A proline sat at the heart of this site on a bacterial hydrogenase maturation protease, just where a loop ran into a helix, with a glutamate next door. Every structure and binding verdict here came from computation, with nothing measured.

The target: MIPNQEKNTQPSVLVIGYGNTLRSDDGVGQQVATLVEEWKLPYIRSYAVHQLTPELAAELATVQRAIFIDAYPESTTVQVYPLTDEVPETTNCLGHTSNPRSLLTLAKQVYGVAPAAWWVLIPAVNFDFGEQFSPTTQAAIAVALEKIKQLVSEF

The starting binder: RRIRFYPLSFEERLKQVIIVLIKVREKIRRLIDDDDDDDNEEKVRKLKRILIIFLILFFKDFIEYLEEEEREER

Predicted complex (target, then binder):
Amino acid sequence: MIPNQEKNTQPSVLVIGYGNTLRSDDGVGQQVATLVEEWKLPYIRSYAVHQLTPELAAELATVQRAIFIDAYPESTTVQVYPLTDEVPETTNCLGHTSNPRSLLTLAKQVYGVAPAAWWVLIPAVNFDFGEQFSPTTQAAIAVALEKIKQLVSEF
Amino acid sequence: RRIRFYPLSFEERLKQVIIVLIKVREKIRRLIDDDDDDDNEEKVRKLKRILIIFLILFFKDFIEYLEEEEREER
């Protein structure tokens, strides 16, 4: 038996689910982030926020991996994209004002480091005022959780 | 007690945004002072644009937060 005295209480993974919980499917990123936090994994910190805002850059500079979770109206399936510095953001997404790539740029420029990151995009069809998910979005939550589990368990 | 999945109160978020603004200003100063050519002007412009976009998102989040509180009171 070899006791391991490492300070392994700091998270190595930051999950950020974002969106407006009062606009039906647009709240799904926050719901998934809440479910990830309930996994109670000490190496994962999971935040549910309304928007990607600049103060998150400090948190991003402290972790090795980041996973951004958002509603995505232009697909019917959960999409996972690596956020390398070579992925163009020129695809037109009129409903997407937040861009995690720009937040990672801010972290790199201000704090000198940014994590490896992924964008988990959950199909969304209804953005009316309300707190219920459409059947499409509801069904995609379990798929998103499986993909996030693969991303954080990869070694 | 409270749900801990929302990391900071709005007041705490504002304090952190101010810190980011200060650090961006310091980065811009270094880019200007260390400018051997025009490439640093492009970096400064990009950084300013990113900052402006995120400041807009921050204040939009504040307005939506106020609207959500009005609905909860109703």
């Amino acid at each position: 038996m070899i006791p391991n005295q490492e300070k392994n209480t700091q998270p190595s993974v930051l999950v950020i689910g974002y969106g407006n919980t009062l606009r039906s499917d647009d709240g799904v990123g926050q719901q998934v982030a809440t479910l990830v936090e309930e996994w109670k994994l000490p190496y994962i910190r999971s935040y549910a926020v309304h928007q990607l805002t600049p103060e998150l850059a400090a948190e991003l500079a402290t972790v090795q991996r980041a996973i951004f979770i958002d509603a995505y109206p232009e697909s019917t399936t959960v999409q996972v994209y690596p956020l390398t510095d070579e992925v163009p953001e020129t695809t037109n997404c009129l409903g997407h004002t937040s861009n995690p790539r720009s937040l990672l740029t801010l972290a790199k420029q201000v704090y000198g480091v940014a994590p490896a990151a992924w964008w988990v995009l959950i199909p969304a069809v209804n953005f009316d005022f309300g707190e219920q998910f459409s059947p499409t979005t509801q069904a995609a939550i379990a798929v998103a959780l499986e993909k996030i589990k693969q991303l954080v368990s990869e070694f | 007690r409270r749900i801990r999945f929302y990391p900071l109160s709005f007041e705490e978020r504002l304090k952190q945004v101010i810190i980011v603004l200060i650090k961006v200003r310091e980065k811009i100063r270094r880019l200007i002072d260390d400018d051997d050519d025009d490439d640093n002007e492009e970096k400064v412009r990009k950084l300013k644009r990113i900052l402006i976009i995120f400041l807009i998102l921050f204040f939009k989040d504040f307005i939506e937060y106020l609207e959500e509180e009005e609905r909860e009171e109703r």

The binder met the target with an N-terminal loop and two helices. Its loop reached the strand around target Tyr47 and Val49, its first helix crossed target Pro54 and Glu55, and its second helix ran from target Gln109 to Gln51.

The first mutant, Phe5Leu with Val20Trp, was predicted to be unfavorable for binding. Phe5, in the binder's loop, had rested against target Thr34 and Glu37, while Val20, in the first helix, only grazed target Pro54, Leu106 and Tyr111. Tryptophan may have been too bulky there, but no reliable pose emerged to check that.

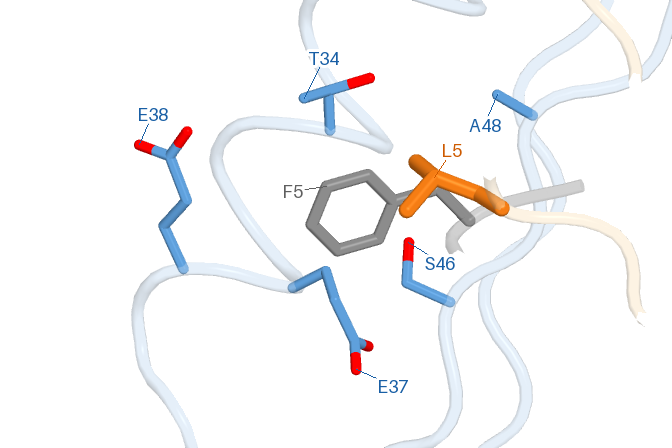
Phe5Leu near target Thr34, Glu37 and Ala48, with the old side chain gray, the new one orange and target residues blue. Only one of the repeated predictions is pictured each time, with dashes for its possible hydrogen bonds; the text follows the consensus of the predictions, so the two can differ.

With Phe5Glu and Asp61Thr, predicted binding was impaired, and the placement was again uncertain. The first replacement put an acid where a ring had met target Glu37, possibly causing repulsion. The second removed a second-helix carboxylate that had brushed target His50 and Gln51.

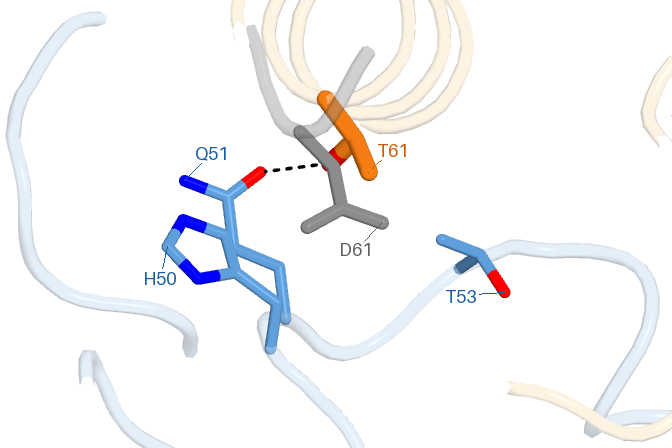
Asp61Thr beside target His50, Gln51 and Thr53.

Tyr6Arg, Arg13Lys and Phe54Tyr together sent predicted affinity sharply down. Binder Tyr6 had lain on target Val49, Arg13 had hydrogen-bonded to target Thr53 and formed a salt bridge with Glu55, and Phe54 had nestled among target Leu52, Thr53, Pro54, Ser102 and Leu103. Even a hydroxyl can be costly in such greasy surroundings, but with no dependable pose, the blame could not be divided.

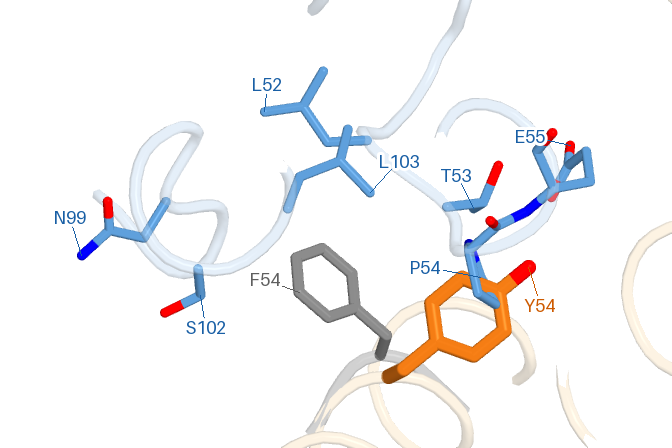
Phe54Tyr, overlaid on the earlier pose, among target Leu52, Pro54, Ser102 and Leu103.

Given Phe54Asn and Asp61Leu, the binder's hold was expected to loosen. A small polar amide would cover the patch around target Leu52 and Leu103 poorly, and leucine could offer no side-chain hydrogen bond near target Gln51. Both explanations were inferences, since the complex could not be modelled convincingly.

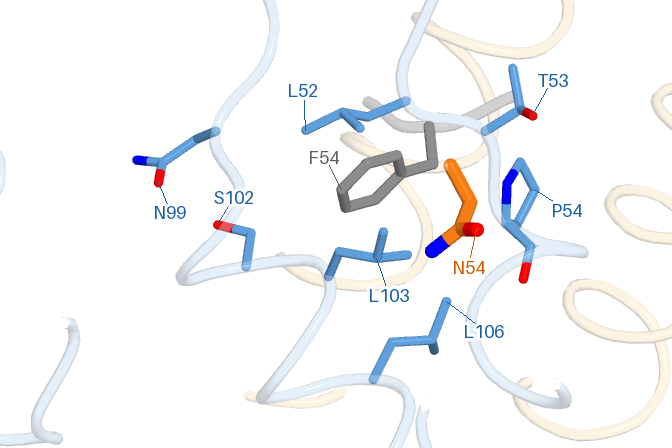
Phe54Asn, overlaid on the earlier pose, with target Leu52, Pro54, Leu103 and Leu106.

The Ile19Asp and Lys23Arg mutant's computed affinity probably rose above the starting design's. Ile19, in the first helix, had made no lasting contact, whereas Asp19 hydrogen-bonded to target Tyr111, whose hydroxyl is a natural partner for a carboxylate. Arg23 lay against target Val110 and Tyr111 as the lysine had. The new bond was a plausible source of the gain, and this pair became the running best.

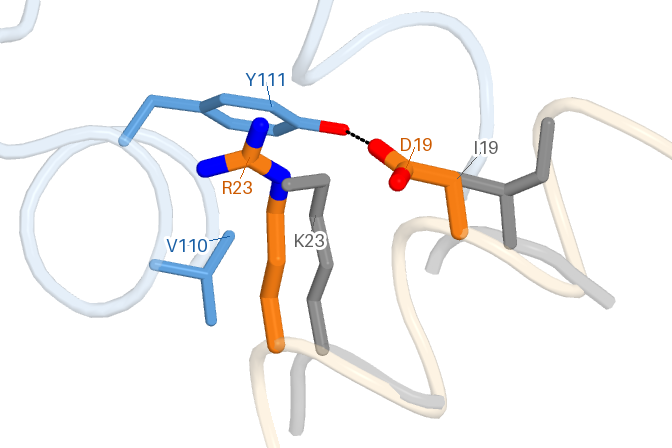
Lys23Arg and Ile19Asp beside target Val110 and Tyr111.

Arg13Lys with Val17Thr was unfavorable for predicted binding. Lys13 still touched target Glu55 but lost the salt bridge, perhaps for want of arginine's reach. Thr17 stayed on target Pro54 and hydrogen-bonded to Glu55, where valine had simply packed. Elsewhere, binder Phe58 left Pro54, while binder Val20 and Lys46 picked up target Pro54 and Thr105, respectively. The additions apparently did not repay the losses.

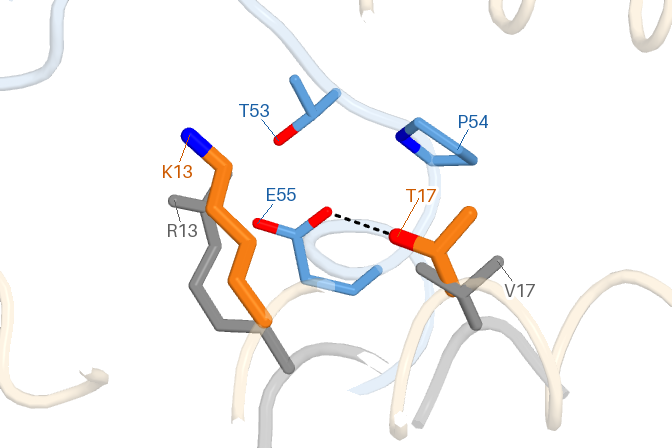
Arg13Lys and Val17Thr against target Thr53, Pro54 and Glu55.

Under Gln16Leu and Lys43Thr, modelled binding improved. Leu16, in the first helix, leaned on target Glu55 just as glutamine had, and Thr43 skimmed target Gln109 where lysine had found no steady partner. Leucine could suit the carbon stem of a glutamate, though the contacts changed too little to explain the gain. Both replacements were carried forward.

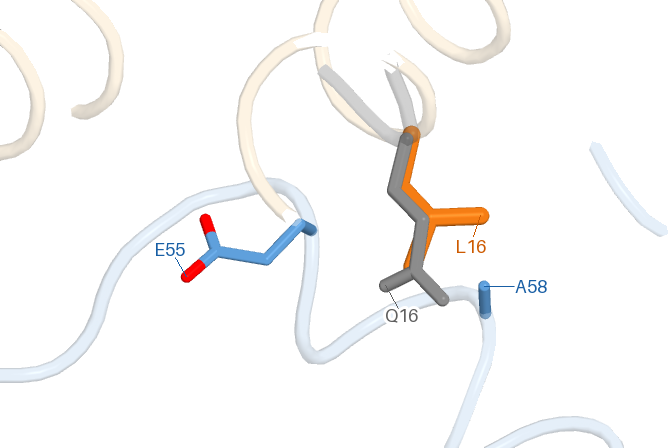
Gln16Leu next to target Glu55 and Ala58.

Arg1Met with Val17Ile produced a steep drop in computed affinity. The binder's terminal arginine had made glancing contact with target Thr21, Leu22 and Glu131, which methionine did not keep. Ile17 retained valine's partners, target Pro54 and Glu55, but binder Phe58 came off target Thr53. The extra carbon may have nudged the helices, although these modest changes hardly accounted for so large a fall.

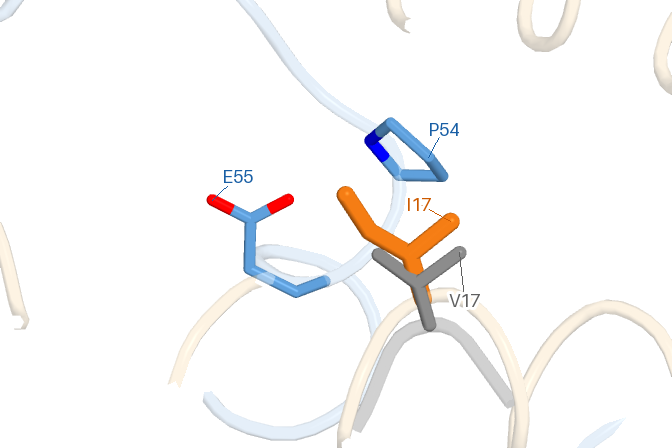
Val17Ile against target Pro54 and Glu55.

With Phe5Ala, Leu47Ile and Lys60Glu in place, the hold was predicted to tighten. Ala5 gave up target Thr34 and only grazed Ala48, Ile47 kept leucine's contact with target Gln109, and binder Val20 slipped off target Leu106. The clearest addition was in the second helix, where Glu60 hydrogen-bonded to target Gln51, which lysine had merely brushed. A carboxylate accepts readily from a glutamine amide, so that may have helped. All three entered the running best.

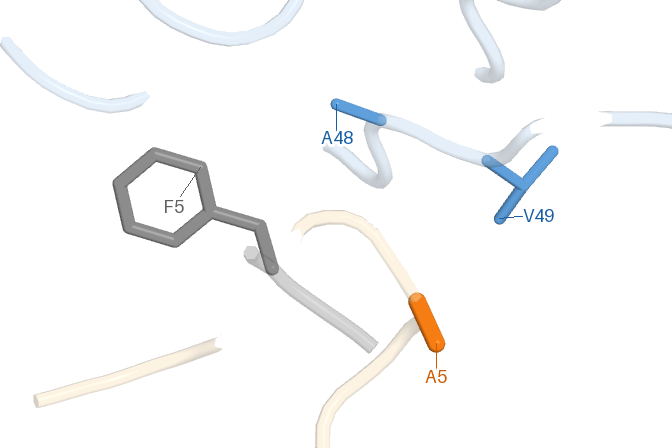
Phe5Ala near target Ala48 and Val49, with the old binder overlaid on the new pose.

The Lys27Ala and Leu57Tyr mutant's predicted affinity probably sank far below the running best, and it had no trustworthy pose. Binder Lys27 had been hydrogen-bonding to target Gln109, which an alanine side chain cannot do. Leu57 had sat against target Gln51 with a backbone hydrogen bond, a close approach that a large ring might have obstructed.

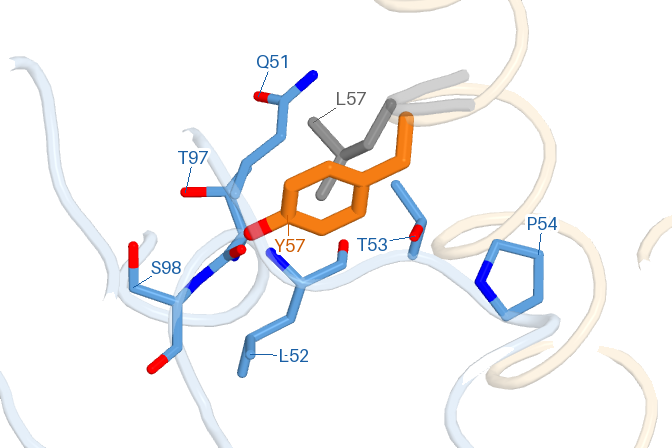
Leu57Tyr, overlaid on the earlier pose, near target Gln51, Leu52, Thr97 and Ser98.

Pro7Glu with Asp61Glu was computed to be strongly unfavorable. Binder Pro7 had packed on target Tyr47, and glutamate lost that contact. Asp61 had by now been hydrogen-bonding to target Gln51, but the longer Glu61 lay on target Thr53 instead, bringing its negative charge close to Glu55. Binder Tyr6 also lost a hydrogen bond to Glu55. Keeping the charge was seemingly no help when it landed in the wrong place.

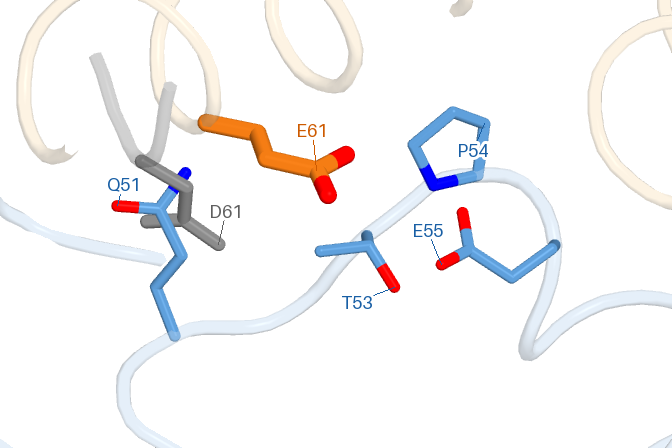
Asp61Glu near target Gln51, Thr53 and Glu55, with the old binder overlaid on the new pose.

Under Val24Arg and Leu57Gln, predicted binding was badly impaired. Val24, in the first helix, had made a nonpolar contact with target Val110, an awkward spot for a long charged side chain. Glutamine at 57 might have disturbed the backbone bond to target Gln51, but the pose was too uncertain to say.

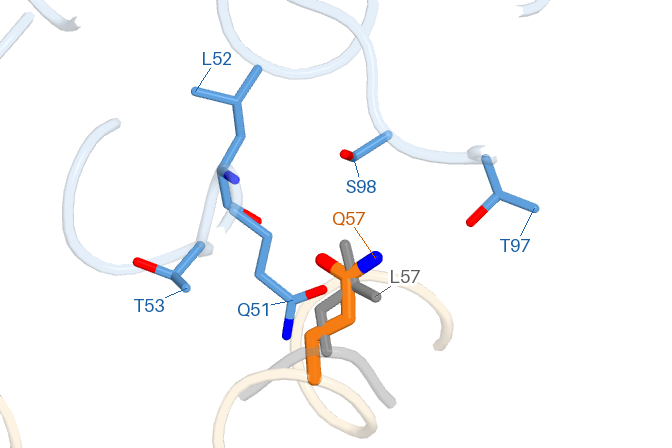
Leu57Gln near target Gln51, Thr53, Thr97 and Ser98.

Tyr6Ile and Lys27Tyr pushed modelled affinity far down and left no credible pose. Binder Tyr6 had spread across target Tyr47, Val49 and Leu56 while hydrogen-bonding to Glu55, and isoleucine had neither the ring nor the hydroxyl for that job. Tyrosine at 27 may also have forfeited lysine's bond to target Gln109.

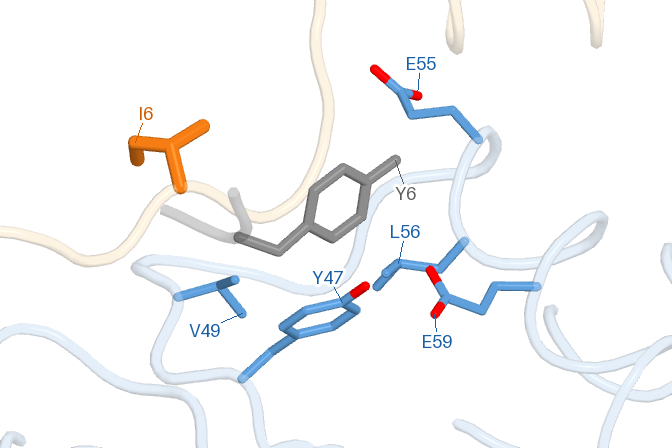
Tyr6Ile among target Tyr47, Val49, Glu55 and Leu56.

With Arg13Asn and Arg23Tyr present, the hold was expected to loosen greatly. Short, neutral asparagine could not reproduce the salt bridge to target Glu55 and might not reach Thr53. Tyrosine put a rigid ring where a flexible arginine had lain over target Val110 and Tyr111. No convincing complex was found, so either could have been responsible.

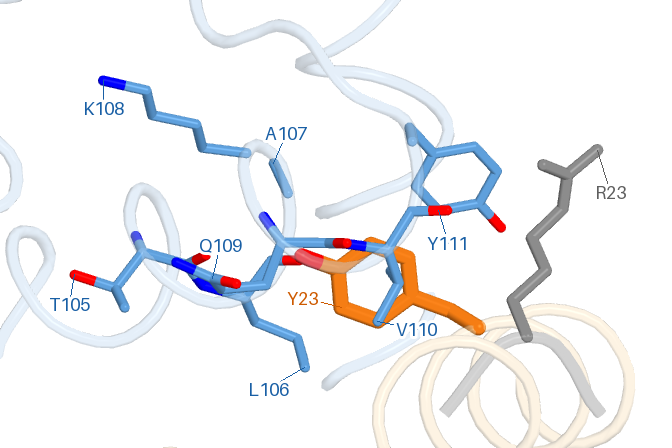
Arg23Tyr, overlaid on the earlier pose, near target Gln109, Val110 and Tyr111.

The Ala5Leu and Leu16Ile mutant's computed affinity probably stayed level with the running best, which was retained. Leu5 packed on target Thr34, Glu37 and Ala48, well beyond alanine's light touch, and Ile16 stayed on target Glu55. More contact brought no evident benefit. Leucine being tolerated here also pointed toward Val20Trp as the first mutant's problem, although the backgrounds differed.

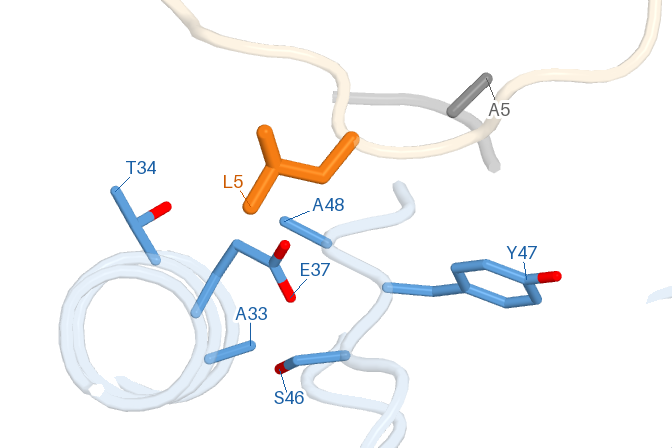
Ala5Leu near target Thr34, Glu37 and Ala48, with the old binder overlaid on the new pose.

Val17Arg, Ile50Tyr and Leu57Gly were together highly unfavorable for predicted binding. Arg17 gained a salt bridge to target Glu55. Ile50, in the second helix, had covered target Ser102, Thr105 and Leu106, whereas tyrosine left Thr105, reached Pro54 and Leu103, and hydrogen-bonded to the backbone of Leu52 and Thr53. Gly57 lost the backbone bond to target Gln51.

The pose shifted, too. Binder Val20 met target Pro54 and Asp61 met target His50, but binder Tyr6 lost its bond to Glu55 and Arg13 let go of both Thr53 and Glu55. The attractive new bonds seemed to come at the expense of the established network.

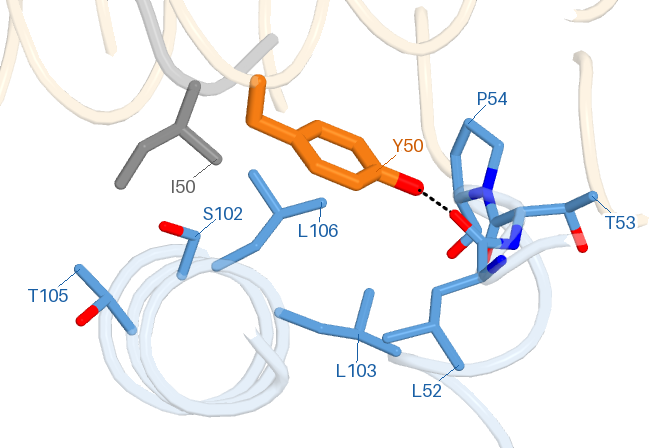
Ile50Tyr among target Leu52, Thr53, Pro54, Ser102 and Leu106.

With Ala5Gly and Ile53Val, modelled binding was preserved. Gly5 skimmed the target strand from Ser46 to Ala48, and Val53, in the second helix, brushed target Thr97 as isoleucine had. Neither side chain appeared to have been bearing much load, and the running best stood.

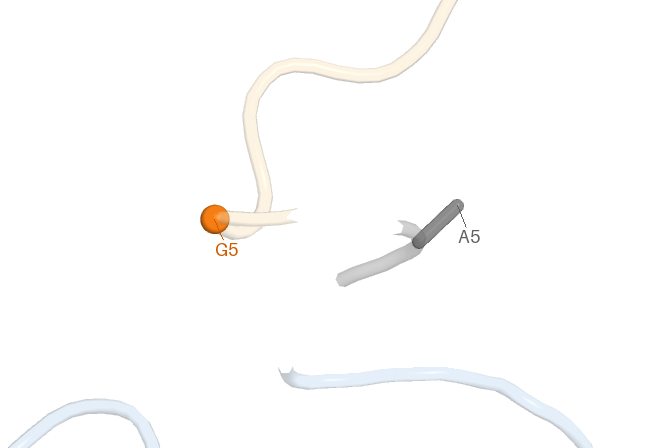
Ala5Gly, with the old binder overlaid on the new pose and no target residue near enough to draw.

Leu55Val, Leu57Pro and Glu60Tyr lowered predicted affinity severely. Val55 lost a faint contact with target Pro54, and the hydrogen bonds from binder positions 57, 60 and 61 to target Gln51 all disappeared, as did binder Arg13's bond to target Thr53. Proline may have distorted the second helix, while tyrosine removed one of the acids facing Gln51.

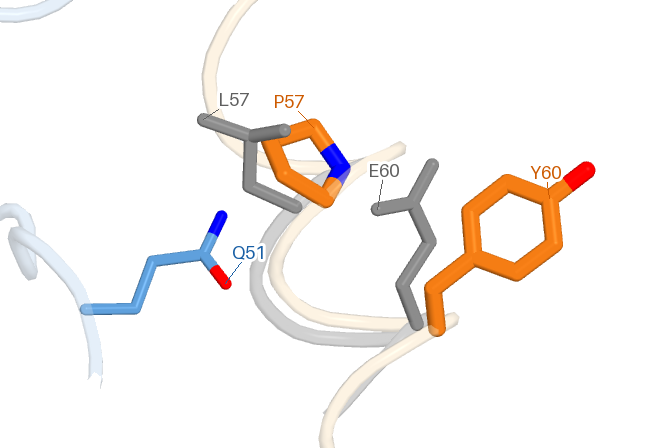
Leu57Pro and Glu60Tyr beside target Gln51, with the old binder overlaid on the new pose.

Given Val24Ala and Leu57Ala, the binder's hold was predicted to tighten. Ala24 kept only a light touch on target Val110, but Ala57 preserved both the packing and the backbone bond to target Gln51, and binder Leu51 settled onto target Leu106. Smaller side chains may have let the helices seat better. Alanine also favors a helix, unlike glycine or proline, while avoiding the bulk of tyrosine or glutamine. Both replacements were kept.

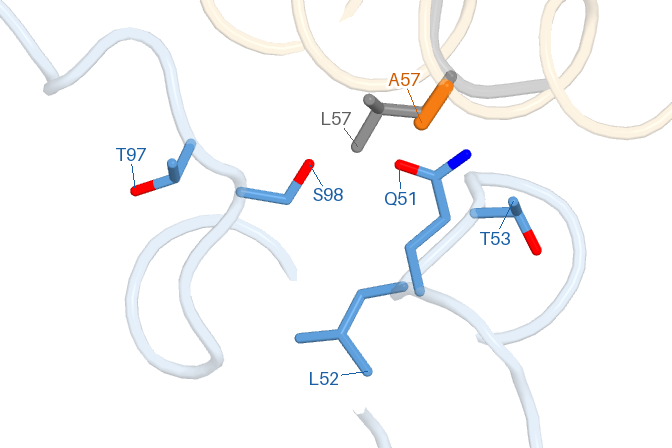
Leu57Ala near target Gln51, Leu52, Thr97 and Ser98.

That mutant was the overall best, with a confidently modelled interface and far better predicted binding than the start. It carried Phe5Ala, Gln16Leu, Ile19Asp, Lys23Arg, Val24Ala, Lys43Thr, Leu47Ile, Leu57Ala and Lys60Glu.

Its sequence: RRIRAYPLSFEERLKLVIDVLIRAREKIRRLIDDDDDDDNEETVRKIKRILIIFLIAFFEDFIEYLEEEEREER

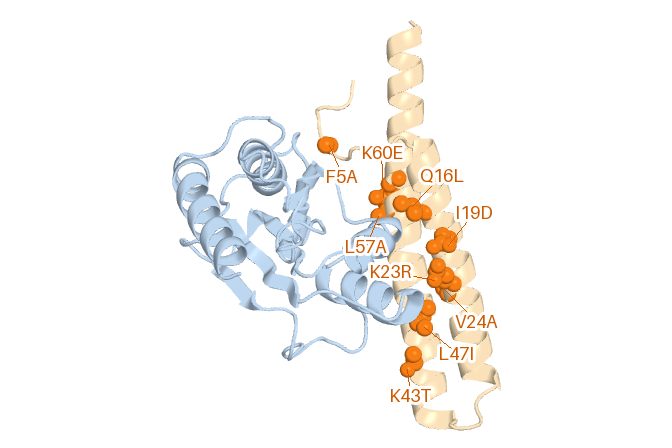
The whole final complex, with the target pale blue, the binder pale orange and side chains that differ from the start as orange spheres.

Since replacements always came in groups, each preference remained an inference. The predictions favored a nonpolar center, with binder Phe54 among target Leu52, Pro54 and Leu103, Ile50 on target Leu106, and compact Val17 on target Pro54. Around it they favored well-placed polar partners: binder Arg13 for target Thr53 and Glu55, Asp19 for target Tyr111, and Glu60, Asp61 and the backbone of a small Ala57 for target Gln51. Binder Tyr6 and Pro7 held the target strand, while position 5 was forgiving.

The things to avoid were shortening binder Arg13, making position 54 polar, adding bulk at 17, 20, 24 or 50, putting helix breakers at 57, and extending an acid toward target Glu55.